A nanobody on the helices and loops of a bacterial repressor

The surface this nanobody covered was part helix and part loop, a patch where exposed nonpolar side chains lay beside amides, backbone carbonyls and glutamates. It belonged to a transcriptional repressor from an Oscillospiraceae bacterium. All structures and binding effects described here were computed, and none was measured.

Target sequence: MKERGKMVVRRQSRMRQAIYEAVLNHPVHPTAEYVYEQLKPQHPSLSLGTVYRNLGILAEQGLIRKIESQSGADRFDGNVEPHFHVRCRECGRLEDVFLSYDGQMDAQVQATTGYRIEEHFVTFSGLCPQCGKKEK

Starting nanobody: QVQLVESGGGLVQPGRSLRLSCAASGYTFRYYSMAWYRQAPGKQRELVASITSRGNTLYADSVKGRFTISRDNGKNTVYLQMNSLKPEDTAVYYCNVPASGYWGQGTQVTVSS

Computed backbone of the complex, before any changes:
Amino acid sequence: MKERGKMVVRRQSRMRQAIYEAVLNHPVHPTAEYVYEQLKPQHPSLSLGTVYRNLGILAEQGLIRKIESQSGADRFDGNVEPHFHVRCRECGRLEDVFLSYDGQMDAQVQATTGYRIEEHFVTFSGLCPQCGKKEK
Amino acid sequence: QVQLVESGGGLVQPGRSLRLSCAASGYTFRYYSMAWYRQAPGKQRELVASITSRGNTLYADSVKGRFTISRDNGKNTVYLQMNSLKPEDTAVYYCNVPASGYWGQGTQVTVSS
Repeated sequence: MKERGKMVVRRQSRMRQAIYEAVLNHPVHPTAEYVYEQLKPQHPSLSLGTVYRNLGILAEQGLIRKIESQSGADRFDGNVEPHFHVRCRECGRLEDVFLSYDGQMDAQVQATTGYRIEEHFVTFSGLCPQCGKKEK
Repeated sequence: QVQLVESGGGLVQPGRSLRLSCAASGYTFRYYSMAWYRQAPGKQRELVASITSRGNTLYADSVKGRFTISRDNGKNTVYLQMNSLKPEDTAVYYCNVPASGYWGQGTQVTVSS
């Protein structure tokens, strides 16, 4: 009983940790399907449903954030606070942009609208270096 | 421009404690998750602990209950308090800004009798 229960807890914890790691340090923010495909070879019994369930748990725990997409599958980000992204309009990759948060923008919007502005998110759209080479 | 500098490693006996520090610069530290990874000789680099900008944490099972990750946004620093150290904790410990490609150069922790 203790051995079996301990074993089950370890496997569940290891799987959630593996899913978290696939999101946390992926150089582009992955989709659930990408996480599934990356982990499946080492975890043959893994289902896509299990991946979605654990991504949901991680998001509820505040460890990741779901980034909804207008034109594709949702992506997941290990950075949960407002920051900048860049999106390639050809291949759909989404990456962090390491710029300082622009609190002046929040203040200007507050002055104009009267809303208490708490945060903003910015996604730049363009072409990644690889897709940019193709158009040139 | 992003720089991560680890410190606090050393040689200690089993059961002792160490506190690692990682000083970060070149970006807006308080908006990003931070992580500690470690790599023992001949092994893959593994996640030890992570902390979000809002303070939510995740620990590897092997260190849960013994290690504590924390951050001080005023000093742009992330810490790893390592208690009850075991020989299996011997590794180079790396500070990381996840998803960025930025890693520190590492600090050696050796736990030996």

Residues are numbered sequentially along each chain, without an antibody numbering scheme. The target's helices offered Q17, Y20 and E21, while its loops offered L24, N25, L63, the stretch from G78 to E81, and F98. Each variant was built on, and compared with, the best design so far, called the incumbent. Changes always refer to the binder.

Variant 1 was Y27W+S33H+S50T. In CDR1, Y27 lay against target F98 and S33 hydrogen-bonded to target N79 and the G78 backbone, while S50 in CDR2 bonded to target Y20. Together, the changes sharply decreased predicted affinity. No reliable pose emerged. Histidine may have crowded the close approach to the target loop, but no change was isolated.

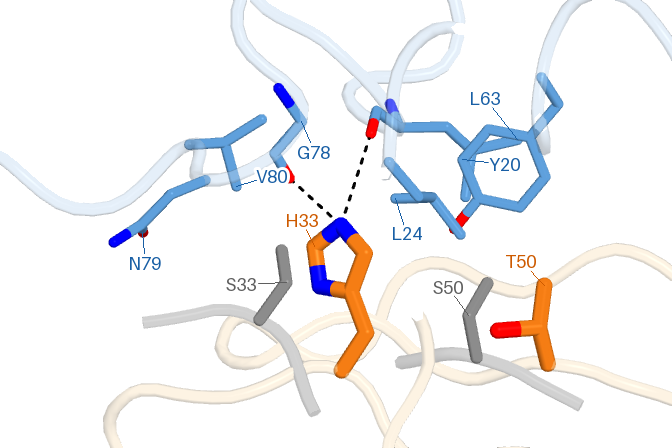
S33H and S50T near target Y20, G78 and N79, with old side chains in gray, new ones in orange and target residues in blue. Each close-up shows one of several predicted models, with close polar atoms joined by dashes; only those that persist from model to model count as bonds in the text.

Variant 2, S50T+L58F, changed the serine bonded to target Y20 and a CDR2 leucine resting on target Y20 and L63. The pair appeared to improve predicted binding and became the incumbent. T50 kept the hydrogen bond, and F58 additionally reached target Q17. Broader nonpolar contact around Y20 plausibly outweighed the hydrogen bonds that CDR3 lost to target N25.

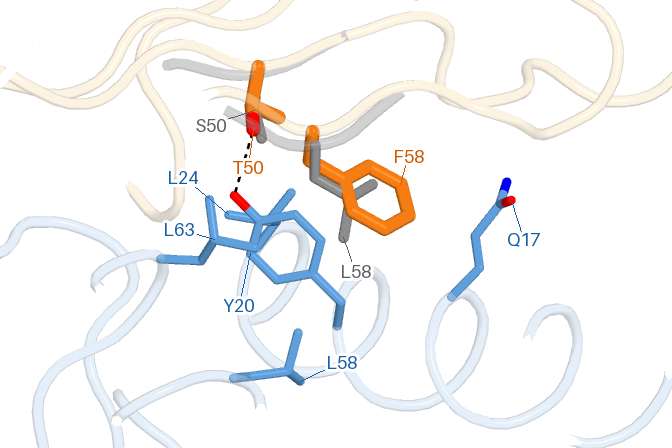
L58F and S50T beside target Q17, Y20 and L63.

Variant 3 was R54T+F58E+S100R. R54 in CDR2 formed a salt bridge with target E81, F58 covered target Q17, Y20 and L63, and S100 in CDR3 touched target F98. In this model, the trio left the binder far worse at binding. Its placement was uncertain, but losing the salt bridge and putting a carboxylate on a nonpolar patch were both plausible costs.

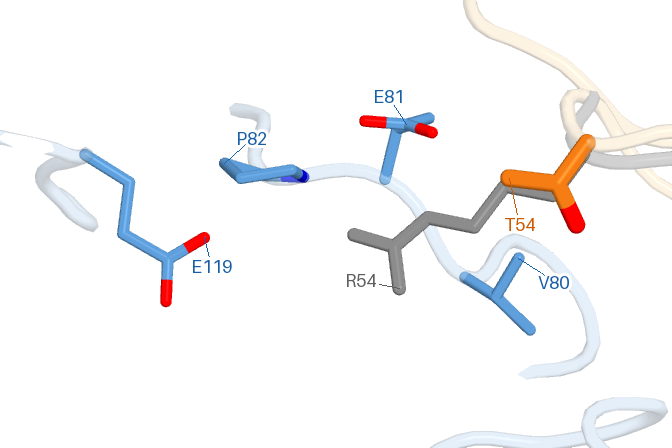
R54T near target E81 and E119, with the variant laid onto the incumbent's pose.

Variant 4, Y32N+T50S, replaced the CDR1 tyrosine lying against target N79 and F98 and the threonine bonded to target Y20. Predicted affinity fell steeply, and the binder found no dependable position. Serine at 50 had worked in the starting pose, so the missing ring at 32 was the likelier cause.

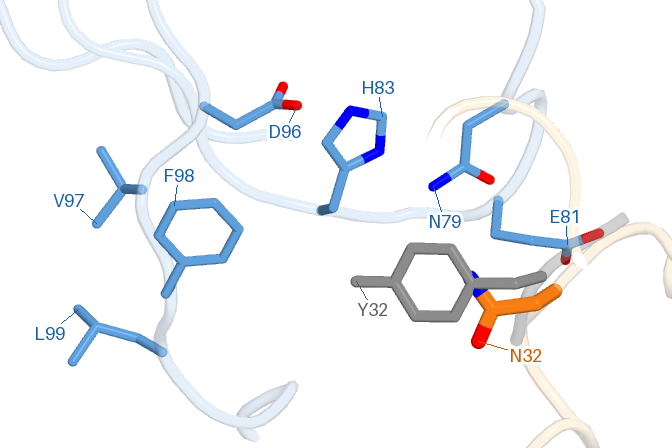
Y32N near target N79 and F98.

Variant 5 was S33D+A99N. S33 bonded to target G78 and N79, and the backbone of A99 in CDR3 bonded to that of target L24. The pair appeared to impair modelled binding severely. There was no trustworthy pose to inspect, though aspartate would be a poor partner for a backbone carbonyl, since both accept hydrogen bonds.

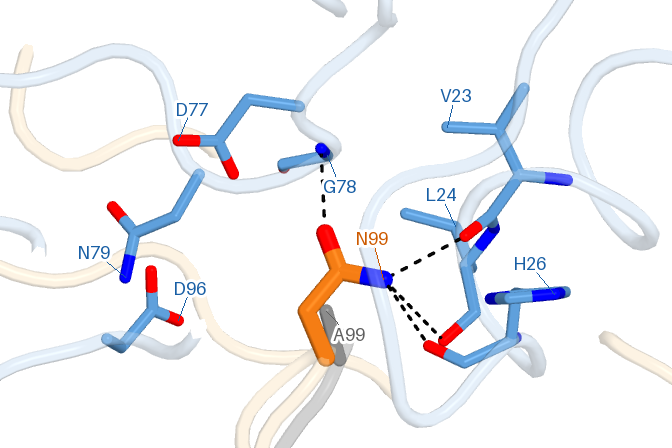
A99N near target L24, G78 and N79.

Variant 6 was Y27M+P98N. Y27 leaned on target F98, while P98 in CDR3 touched target L24 and bonded through its backbone to target N79. In this model, the pair left the binder better at binding, and it became the incumbent. M27 made no lasting contact. N98 kept proline's interactions and added hydrogen bonds to target N79 and the N25 backbone, and binder N96 regained its bond to N25. An amide can both donate and accept, so bridging these loops probably helped, although Y27M may have contributed.

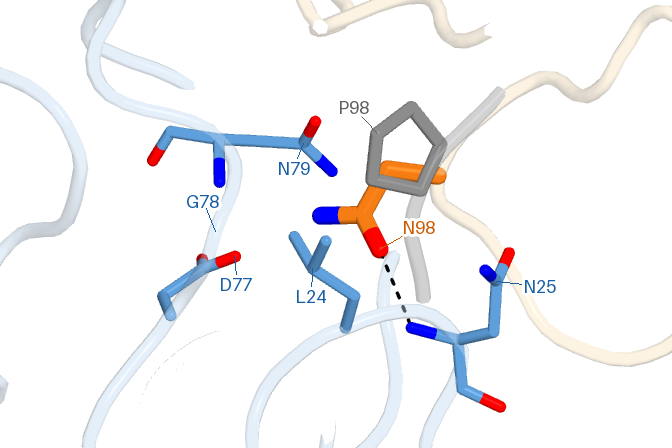
P98N among target L24, N25, G78 and N79.

Variant 7, S33Y+R54Y+N98I, changed the serine at target G78 and N79, the arginine now paired with target E81 and E119, and the asparagine linking target N25 and N79. The changes greatly decreased predicted affinity and gave no convincing pose. Removing so much polar anchoring at once was a likely reason.

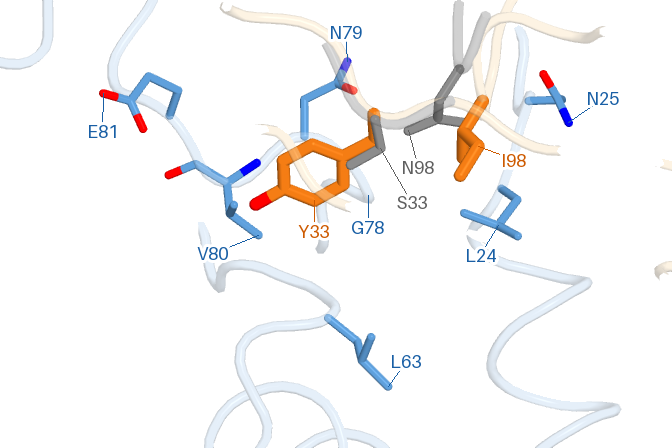
N98I and S33Y near target N25, G78 and N79, laid onto the incumbent's pose.

Variant 8 was Y32N+F58Y+N98K. Y32 met target N79 and F98, F58 covered the target Y20 patch, and N98 bridged target N25 and N79. The set appeared to weaken predicted binding greatly. The binder shifted: N32 only grazed target E81, K98 retained just target L24, and S33 lost its bonds to G78 and N79. Y58 kept its neighbours, suggesting that the trouble lay around target N79.

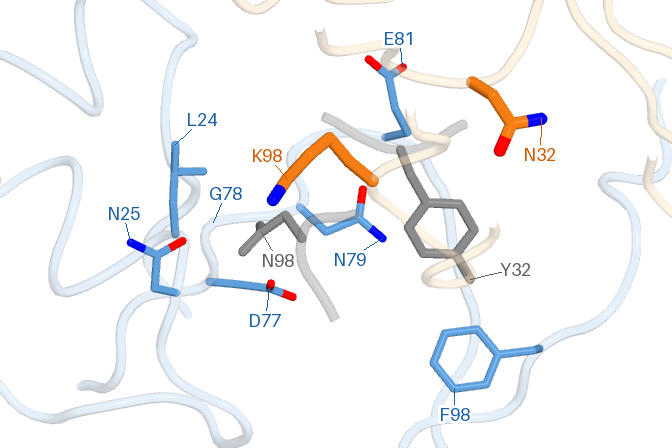
N98K and Y32N near target L24, N79 and E81.

Variant 9, F58H+S100Q, replaced the ring over target Y20 and L63 and a serine now touching target P27. In this model, the binder became much worse at binding and could not be placed reliably. Histidine may have been too polar for that patch, though the glutamine could also have mattered.

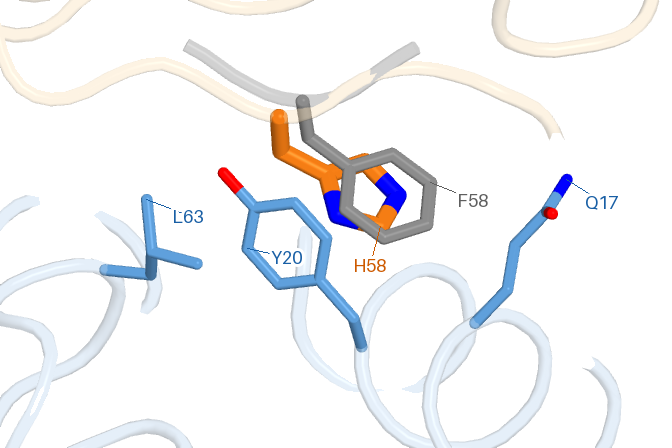
F58H beside target Q17, Y20 and L63.

Variant 10 was T50I+N98T, changing the hydroxyl bonded to target Y20 and the amide bonded to target N25 and N79. The pair strongly decreased predicted affinity. I50 touched target Y20 and L24 without a hydrogen bond, T98 touched only L24, and binder Y32 and S33 lost hold of N79. Extra nonpolar contact apparently could not replace the polar network.

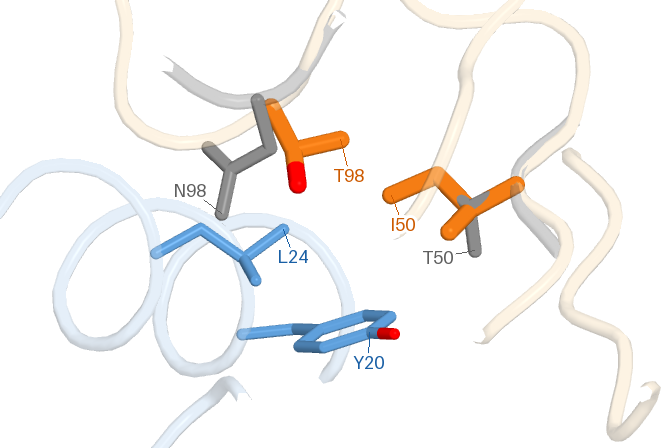
N98T and T50I near target Y20 and L24, with the incumbent laid onto the new pose.

Variant 11 was Y31F+Y32H+N56Q. Y31 in CDR1 lay against target E81 and Y101, Y32 against target N79 and F98, and N56 in CDR2 bonded to the target G62 backbone. These changes appeared to impair computed binding badly. Each was chemically modest, and without a credible pose the contacts could not explain the loss.

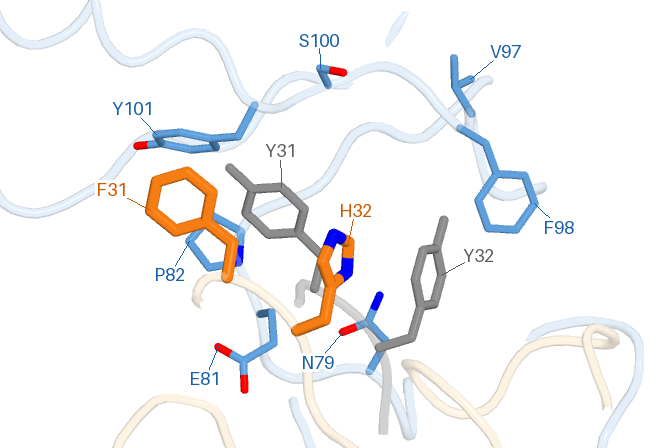
Y31F and Y32H near target N79, E81, F98 and Y101.

Variant 12, F58Y+N98G, added a hydroxyl to the ring over target Y20 and removed the side chain bridging target N25 and N79. In this model, it left the binder far worse at binding. Y58 kept its contacts and gained a hydrogen bond to target Q17, whereas G98 merely brushed target L24 and N79, and binder N96 let go of N25. The missing amide was therefore the stronger suspect.

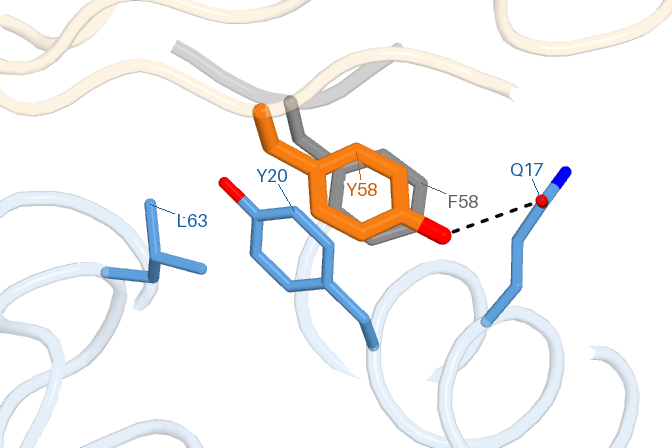
F58Y beside target Q17, Y20 and L63.

Variant 13 was Y32D+T52L+F58Y. Y32 rested on target N79 and F98, T52 in CDR2 on target L63 and V80, and F58 on the target Y20 patch. The changes cut predicted affinity sharply, leaving the pose unresolved. Trading the ring at 32 for a charge may have hurt, as may extra bulk at 52.

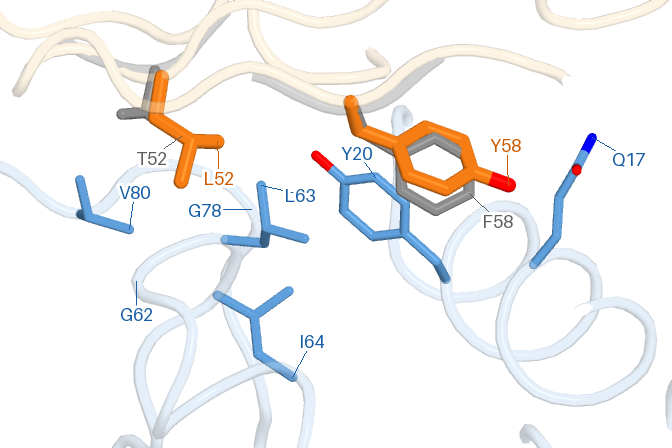
T52L and F58Y near target Y20, L63 and V80, laid onto the incumbent's pose.

Variant 14, N96T+N98Y, replaced the CDR3 asparagines that bonded to target N25, with N98 also holding target N79. The pair appeared to impair predicted binding heavily. No clear pose formed, perhaps because neither replacement could reproduce an amide's bonding geometry.

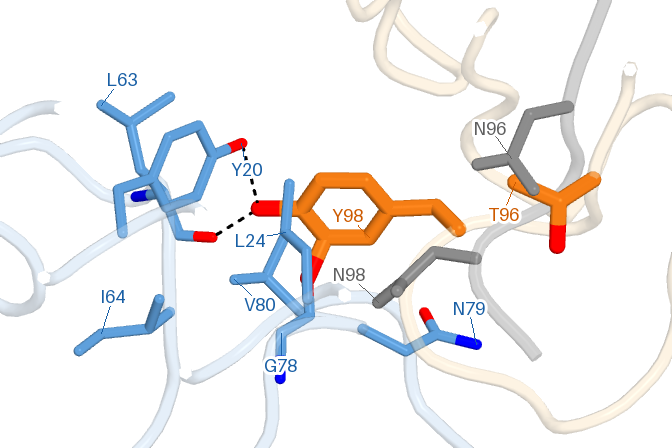
N98Y and N96T with target Y20, L24, G78 and N79.

Variant 15 was Y31W+F58L+N98D. Y31 touched target E81 and Y101, F58 covered target Y20 and L63, and N98 linked target N25 and N79. In this model, the binder ended up far worse at binding, with no settled placement. Aspartate has asparagine's shape but lacks its side-chain donor, which may have broken the link, though the other changes clouded that reading.

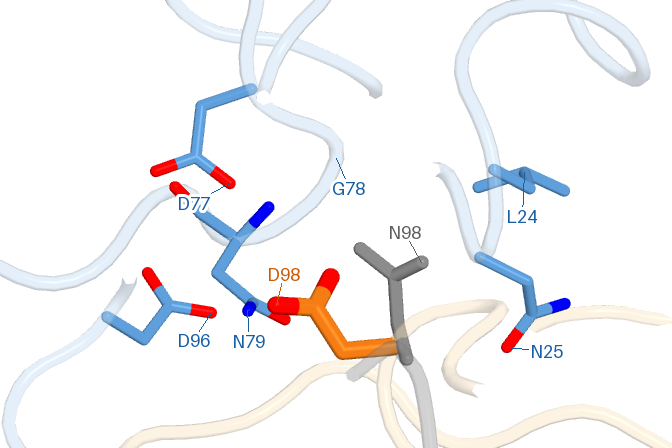
N98D near target N25, D77 and N79, laid onto the incumbent's pose.

Variant 16 was S33T+S53G+A99M. S33 bonded to target G78 and N79, S53 in CDR2 skimmed target V80 and E81, and A99 now touched target F98. The changes increased predicted affinity, making this the incumbent. T33 preserved the hydrogen bonds, M99 lay against F98, and the binder's R54 backbone gained a bond to E81, although Y31 lost some packing. Methionine may have covered the ring better, and glycine may have let CDR2 settle closer, but neither was tested alone.

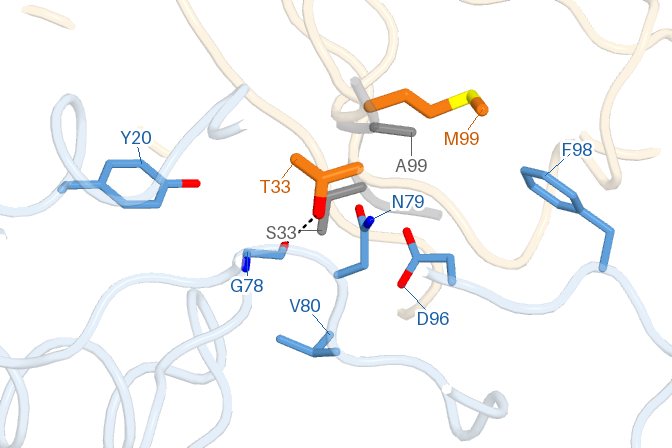
S33T and A99M near target G78, N79 and F98.

Variant 17 was Y32S+G53S+G101T. Y32 lay against target N79 and F98, G53 hardly reached target E81, and G101 in CDR3 had no lasting contact. The set appeared to impair modelled binding greatly and yielded no dependable pose. Earlier incumbents had carried serine at 53, so suspicion fell mainly on the lost tyrosine, with G101T an unknown.

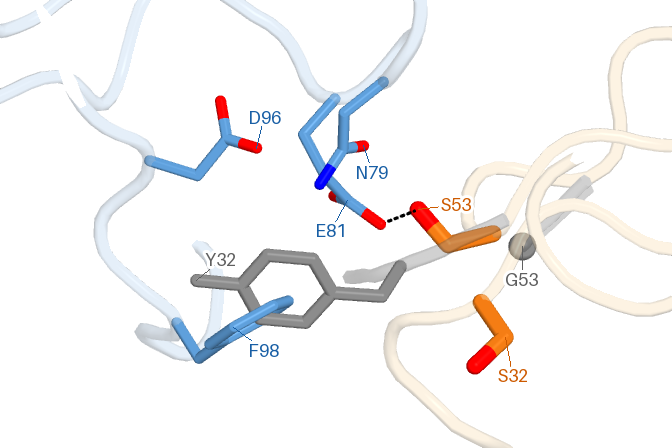
Y32S and G53S near target N79, E81 and F98.

The best design overall was variant 16, carrying Y27M+S33T+S50T+S53G+L58F+P98N+A99M. It was predicted to bind far better than the start, with moderate confidence in its interface.

Final nanobody: QVQLVESGGGLVQPGRSLRLSCAASGMTFRYYTMAWYRQAPGKQRELVATITGRGNTFYADSVKGRFTISRDNGKNTVYLQMNSLKPEDTAVYYCNVNMSGYWGQGTQVTVSS

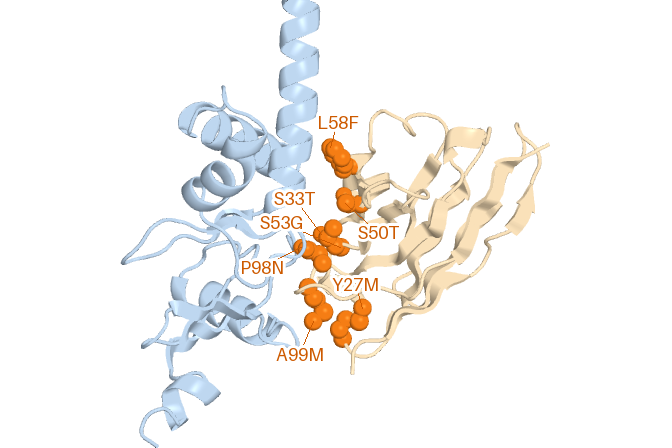
The final complex, with the target in pale blue, the binder in pale orange and side chains that differ from the start as orange spheres.

For this target, the predictions favored a polar centre flanked by nonpolar contacts. At the centre, they favored asparagine at binder position 98 to link target N25 and N79, supported by binder N96 and framework Y37 at N25, and a small hydroxyl residue at 33 against target G78 and N79. On one flank, threonine at 50 and phenylalanine at 58 suited target Y20 and L63. On the other, tyrosine at 32 and methionine at 99 suited target F98, while arginine at 54 paired with target E81 and E119.

The predictions argued against replacing binder Y32 or N98, adding a ring or charge at 33, putting glutamate or histidine at 58, and giving up the charge at 54. Because every variant combined changes, these preferences remain inferences, best supported at positions 32 and 98.